# Mutating a minibinder against a DUF806 family protein

We start with a helical minibinder of 94 residues, set against a DUF806 family protein from Lactobacillaceae, or possibly one domain of it. Every structure here is a prediction, and every verdict on binding is computed from those models rather than measured.

The target sequence: MENIKAVKEVLDNMDVLKQIEKRIFLYSIPDEVKPDSNITDILLEESESQPANYGDSEFKDYSESIDVSIFYAIKLPMKMTKLEILLQQCLMVNGFYIQKSNAHYFDPDTKQAIKTLTITRTQDLEQLL

The starting design: SKEREKEIKKFKKIFQDFLKNGELSSLEDAEFFLQVFIKYGYLKAKKEFPELHKAFNELPKEIEKSKDDKKMKELTDKFIRENPELVKKLFGVN

Here is the predicted structure of the unmutated complex.
């Protein structure tokens, strides 16, 4: 299964995410989708930024990293930190290592808090070491 | 990285304070402990300390069941109390 679709499947089955109003997008958010500050949007994108095989293999052997962007609803029914701990743990249990987890920032136009992560398949990361 | 070094240093201090006092000082310290474990400890624990890795994997399930955020600190305190030597080894404390 393609990494981006495998990540979406993990998110779709995550109990904590079933408790919030959310939309999950693959690759891009279509232009016709209107912003809604009451819905948390999650965007999954393929990432080119990770070097999977330093010094030991070809670039063609790279596992695709996935960038996860969370655009939080203005009123989230739980702490962002709690949701993020549970989300990151569930991804790791399902074989996706958290390669990068950035600090929150705010969209100056929508005022939404934004969280970004980069994740990769655990077995591919172990080959780097 | 410079950020990783700062986070690990703070983690070690929080853990050393736990060893002295028997509990973490705050909910915020528990959240930080868990975030650092996720970022920097999880893969190494999976490889080197499978019993610690298993115990950590059960922790978020219990956190999710609770509507009380203070339960996160209680469960984190319990995790550390039950596994202090493995956490020491994992992060090179003392």
């Amino acid at each position: 299964m393609e990494n981006i679709k495998a990540v979406k499947e993990v998110l779709d089955n995550m109990d904590v995410l079933k408790q919030i109003e959310k939309r999950i997008f693959l690759y891009s958010i279509p232009d016709e989708v209107k912003p809604d500050s009451n819905i948390t949007d999650i965007l999954l994108e393929e990432s080119e930024s990770q070097p999977a095989n330093y010094g030991d293999s070809e670039f063609k052997d790279y596992s695709e990293s996935i960038d996860v962007s969370i655009f939080y609803a203005i009123k989230l029914p739980m702490k962002m930190t709690k949701l993020e701990i549970l989300l990151q743990q569930c991804l790791m249990v399902n074989g996706f290592y958290i390669q990068k987890s950035n600090a929150h920032y705010f969209d100056p136009d929508t005022k939404q808090a934004i969280k970004t992560l980069t994740i990769t398949r655990t077995q591919d990361l172990e080959q780097l070491l | 990285s410079k950020e990783r070094e700062k986070e690990i240093k703070k983690f070690k201090k929080i853990f050393q304070d736990f060893l002295k006092n028997g509990e973490l000082s705050s909910l915020e310290d528990a959240e930080f402990f868990l975030q650092v474990f996720i970022k920097y400890g999880y893969l190494k624990a999976k490889k080197e300390f499978p019993e610690l890795h298993k115990a950590f994997n059960e922790l978020p399930k219990e956190i999710e069941k609770s509507k009380d955020d203070k339960k996160m600190k209680e469960l984190t305190d319990k995790f550390i109390r039950e596994n202090p030597e493995l956490v020491k080894k994992l992060f090179g404390v003392n």

The binder lies mainly along one target helix. From the binder's second helix, Glu31, Leu34, Gln35 and Ile38 surround the target's Ile85, and Glu31 also forms a salt bridge with the target's Lys79. From its third helix, Phe56 and Pro60 meet the target's Gln89. The following loop hydrogen-bonds to the target's Lys82.

We compare each candidate with the baseline, the best design so far. All mutations are in the binder.

## Pro60Phe

Against this target, the Pro60Phe variant is predicted to be a better binder than the baseline. Proline reaches only the target's Gln89, while phenylalanine also covers its Ile85 and Leu86. A few neighboring contacts are lost, but the added hydrophobic burial plausibly outweighs them. Removing proline may also steady the third helix. We carry Phe60 forward.

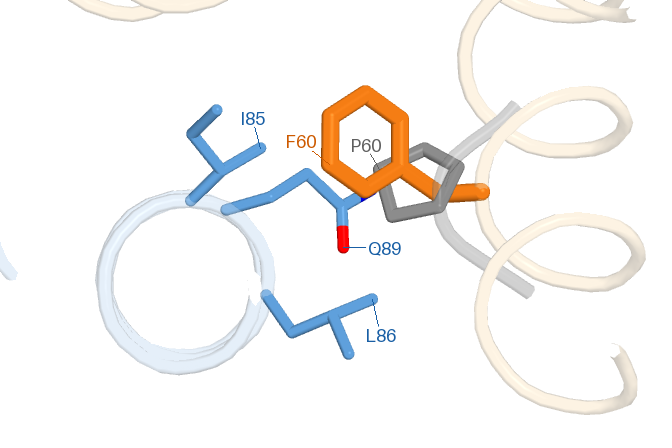
Pro60Phe, with the old side chain in gray, the new one in orange, and the target's Ile85, Leu86 and Gln89 in blue. Only one of the repeated predictions is pictured each time, with dashes for its possible hydrogen bonds; the text follows the consensus of the predictions, so the two can differ.

## Tyr42Phe + Asp69Ala

For Tyr42Phe + Asp69Ala, the predicted effect on binding is negligible. Phe42 keeps tyrosine's contact with the target's Met92 and adds its Val93. Ala69 gives up a salt bridge to the target's Lys82, and the binder's Glu28 loses one to the target's Lys79. Either these changes matter little or they cancel. The baseline stays.

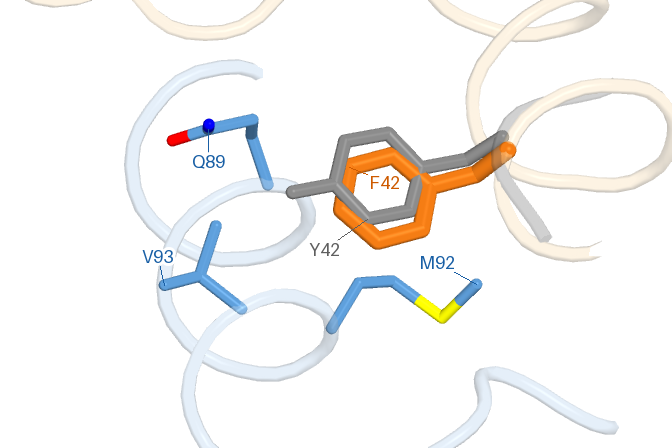
Tyr42Phe beside the target's Gln89, Met92 and Val93.

## Glu31Leu + Ile63Leu

Versus the baseline, Glu31Leu + Ile63Leu is expected to bind worse. Leu31 still rests against the target's Thr81 and Ile85, but it has no charge to pair with the target's Lys79. Leu63 only grazes the target's Leu86, which isoleucine contacts more fully. Either mutation could be responsible, and we keep neither.

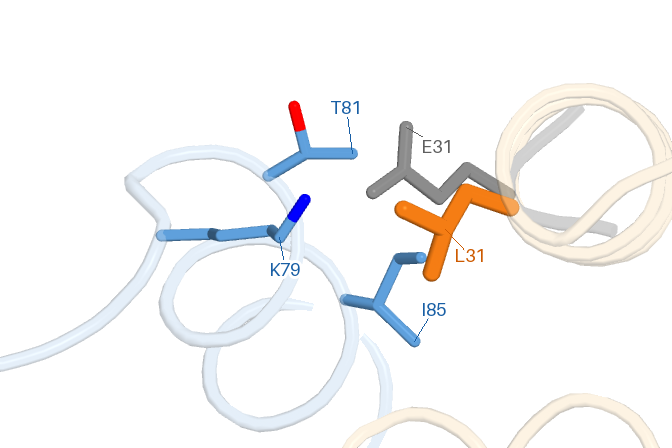
Glu31Leu beside the target's Lys79, Thr81 and Ile85.

## Glu31Asp + Phe56Leu

What Glu31Asp + Phe56Leu does to predicted binding is reduce it sharply. Aspartate keeps the negative charge but is one carbon shorter. It loses the target's Lys79 and Ile85 and touches only its Thr81. Leu56 drops a faint contact with the target's Gln89. Position 31 seems to need reach as well as charge, though this pair cannot establish that. The baseline holds.

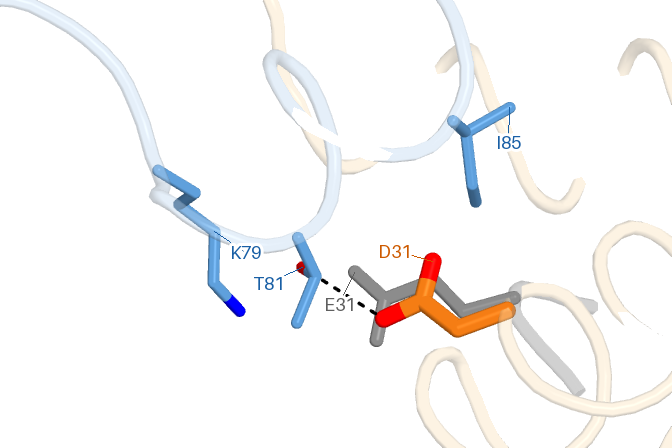
Glu31Asp with the target's Lys79, Thr81 and Ile85.

## Ser66Ala

In the models, the Ser66Ala variant is about as good a binder as the baseline. This loop residue hydrogen-bonds to the target's Lys82 through its backbone, which alanine can do too. The binder's Asp69 loses its salt bridge to that lysine at no apparent cost. We stay with serine.

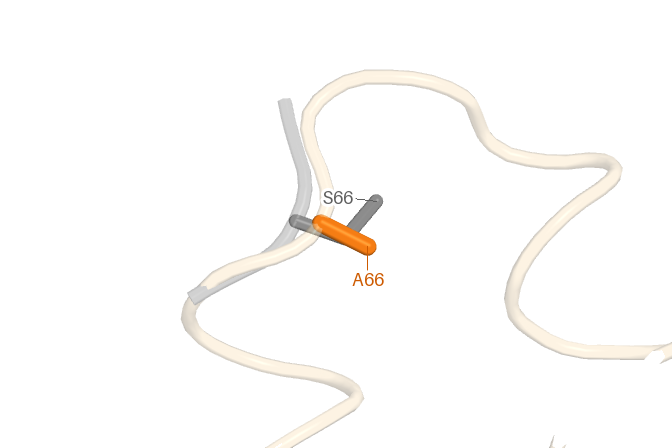
Ser66Ala, with no target residue close enough to be drawn.

## Arg4Met + Gln35Leu

For Arg4Met + Gln35Leu, the prediction is favorable. Position 4, in the first helix, has no lasting contact with the target as either residue. Position 35 lies against the target's Ile85 before and after, and leucine is a more natural partner for that hydrocarbon side chain than a polar amide. That is a tempting explanation, but the mutations arrive together, so neither gets sole credit. Both join the baseline.

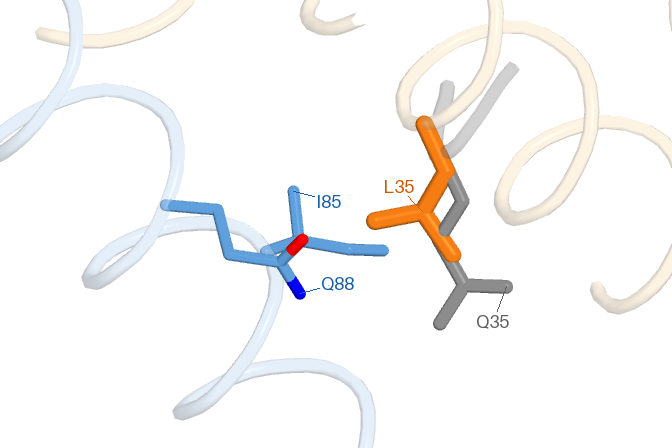
Gln35Leu beside the target's Ile85 and Gln88.

## Glu31Ile

Compared with the baseline, Glu31Ile is predicted to bind far worse. Here we see position 31 changed alone. Isoleucine keeps the target's Thr81 but loses both the salt bridge to its Lys79 and the contact with its Ile85. Glutamate apparently does double duty, pairing its charged tip while its stem lies along the target helix. We keep Glu31.

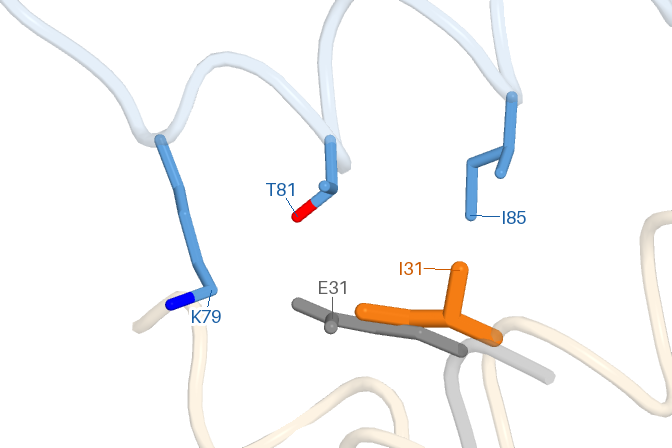
Glu31Ile with the target's Lys79, Thr81 and Ile85.

## Glu31Leu + Lys67Gln

Glu31Leu + Lys67Gln greatly reduces predicted binding. Leu31 preserves the contacts with the target's Thr81 and Ile85 but forfeits the salt bridge. In the loop, Lys67 only brushes the target's Gln19, whereas Gln67 hydrogen-bonds to it and takes over the binder's backbone bond to the target's Lys82 from Ser66. These bonds do not appear to make up for the missing glutamate. The baseline stands.

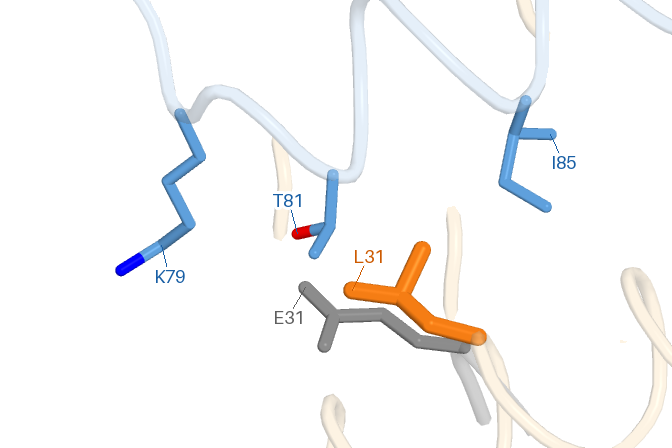
Glu31Leu near the target's Lys79, Thr81 and Ile85.

## Glu31Leu + Asp69Glu

The Glu31Leu + Asp69Glu variant is modelled as a much worse binder than the baseline. Leu31 again cannot pair with the target's Lys79. This time Glu69 does, leaving aspartate's former partner, the target's Lys82. Meanwhile the binder's Leu34 comes away from the target's Ile85. A bridge to the same lysine from elsewhere seems to be no substitute, and we drop both mutations.

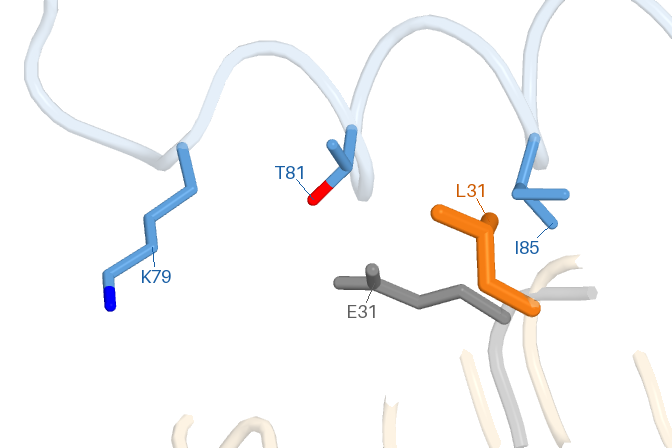
Glu31Leu facing the target's Lys79, Thr81 and Ile85.

## Leu43Ala + Phe60Leu

For Leu43Ala + Phe60Leu, the computed effect is favorable. Position 43 only skims the target's Met92 and Tyr97, and as alanine its Gln123 too. Leu60 keeps the target's Ile85 and Gln89 but releases its Leu86. Elsewhere, the binder's Met4, Leu27 and Ile38 gain contacts with the target's Gln127, Lys79 and Ile85, respectively. Smaller side chains may let the helices settle more snugly, though we cannot separate their effects. This becomes the baseline.

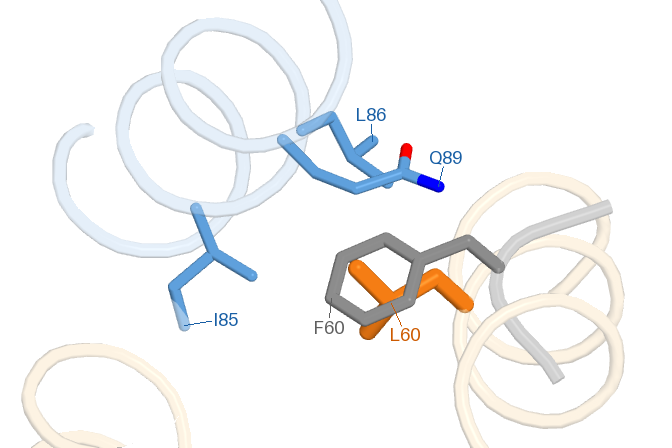
Phe60Leu beside the target's Ile85, Leu86 and Gln89.

## Tyr40Ile

Versus the baseline, Tyr40Ile is expected to bind about equally well. Tyrosine touches Gln127 and Leu129 in the target's C-terminal tail, and isoleucine keeps only Leu129. The binder's Met4 also loses the target's Gln127, while its Ile8 picks up the target's Leu128. This edge of the interface seems forgiving. Tyr40 remains.

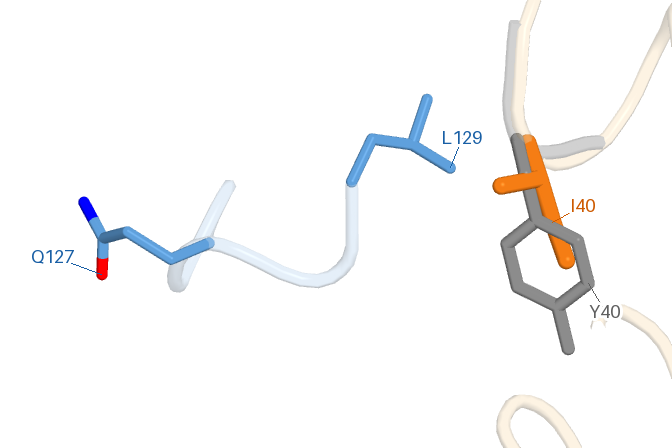
Tyr40Ile beside the target's Gln127 and Leu129.

## Leu35Phe + Ile63Glu

What Leu35Phe + Ile63Glu does to predicted binding is weaken it severely. In the baseline, Leu35 sits against the target's Ile85, and Ile63 lies along the target's Lys82 with a backbone hydrogen bond to it. The variant has no reliable modelled placement, so we cannot read its contacts. A bulky ring might crowd the interface, or a charge might be partly buried, but these are guesses. Neither mutation is kept.

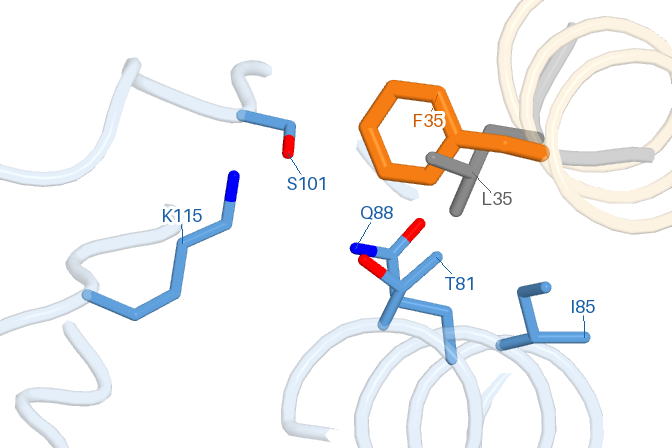
Leu35Phe with the target's Thr81, Ile85, Gln88, Ser101 and Lys115.

## Tyr40Leu + Phe91Leu

The Tyr40Leu + Phe91Leu variant is predicted to be roughly as good a binder as the baseline. Both positions keep touching the target's Leu129, while the binder's residues 40 and 4 lose the target's Gln127. Aromatic rings seem unnecessary for meeting this terminal leucine. The baseline is unchanged.

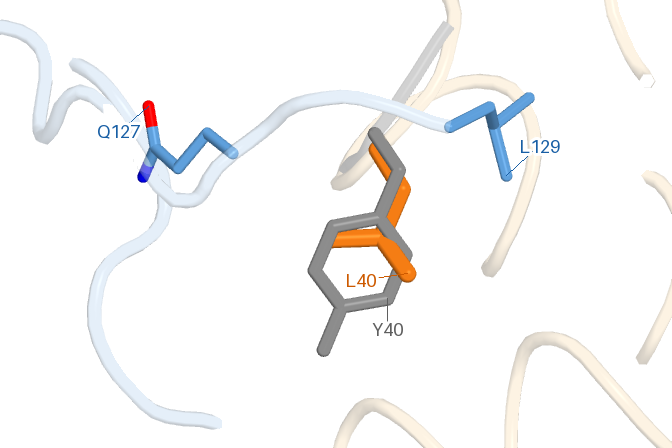
Tyr40Leu near the target's Gln127 and Leu129.

## Met4Tyr + Tyr40His

For Met4Tyr + Tyr40His, the models show essentially no effect on binding. Tyr4 loses methionine's contact with the target's Gln127, and His40 loses both that residue and the target's Leu129. Since neither new side chain holds the target steadily, those tail contacts probably contribute little. We keep the baseline.

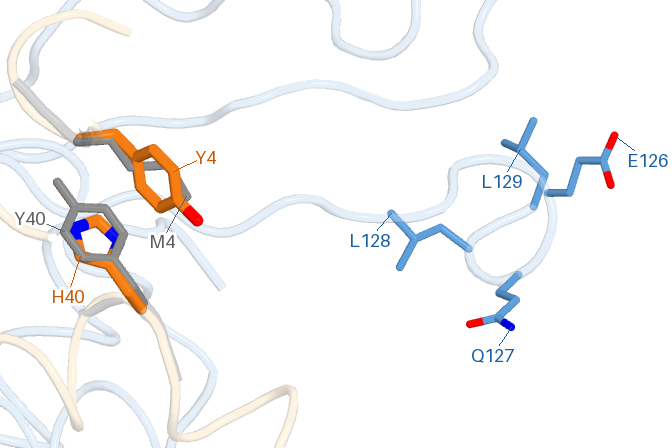
Met4Tyr + Tyr40His with the target's Glu126, Gln127, Leu128 and Leu129.

## Met4Thr + Ala43Ser

Met4Thr + Ala43Ser is computed to bind about as well as the baseline. Thr4 lets go of the target's Gln127, while Ser43 turns alanine's light touch on the target's Gln123 into a hydrogen bond. At an edge, such a bond may simply replace one to water. Neither mutation goes forward.

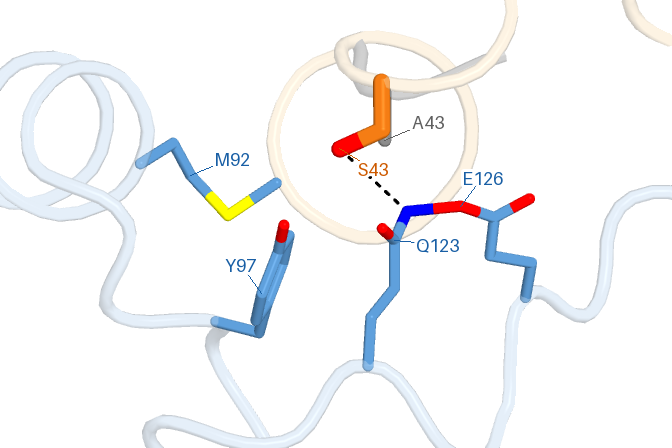
Ala43Ser beside the target's Met92, Tyr97, Gln123 and Glu126.

## Ser66Val

What Ser66Val does to predicted binding is essentially nothing. Valine keeps the backbone hydrogen bond to the target's Lys82, just as serine and alanine do, so the side chain seems to matter little. Ser66 stays.

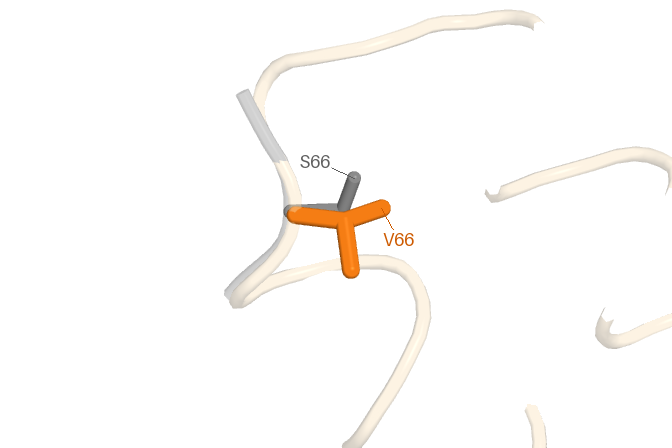
Ser66Val, with no target residue near enough to be shown.

## The resulting design

The best design carries Arg4Met + Gln35Leu + Leu43Ala + Pro60Leu. It is predicted to bind far better than the starting design, and its interface is modelled with confidence.

Its sequence: SKEMEKEIKKFKKIFQDFLKNGELSSLEDAEFFLLVFIKYGYAKAKKEFPELHKAFNELLKEIEKSKDDKKMKELTDKFIRENPELVKKLFGVN

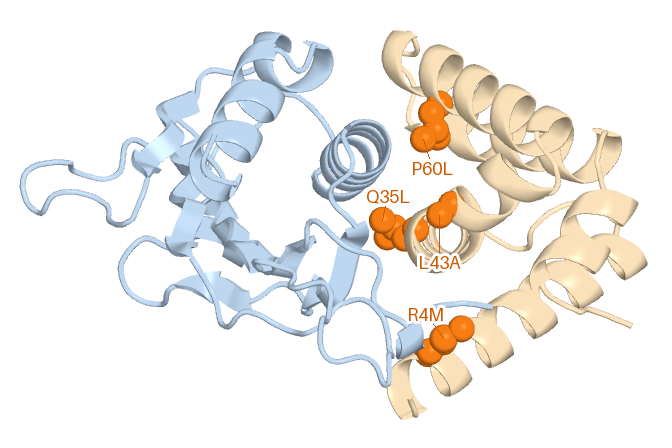
The whole final complex, with the target in pale blue, the binder in pale orange, and side chains that differ from the start as orange spheres.

## What this target wants

The predictions favor a hydrophobic cluster around the target's Ile85, supplied by the binder's Leu34, Leu35, Ile38 and Leu60. At position 60, phenylalanine beats proline, and leucine does better still when paired with Ala43. Beside the cluster, the binder's Tyr42 and Asn57 hydrogen-bond to the target's Gln89, and Tyr42 also covers the target's Met92 and Val93.

The clearest preference is for glutamate at binder position 31, long enough to lie along the target's Thr81 and Ile85 and charged to pair with its Lys79. Every candidate that replaces it is predicted to bind worse, including the one with aspartate.

The models are tolerant at binder position 66, where the backbone meets the target's Lys82, and at positions 4, 40 and 91, which face the target's tail. What they argue against is shortening or neutralizing Glu31, relying on another salt bridge to replace it, or combining a bulky ring at binder position 35 with a negative charge at 63.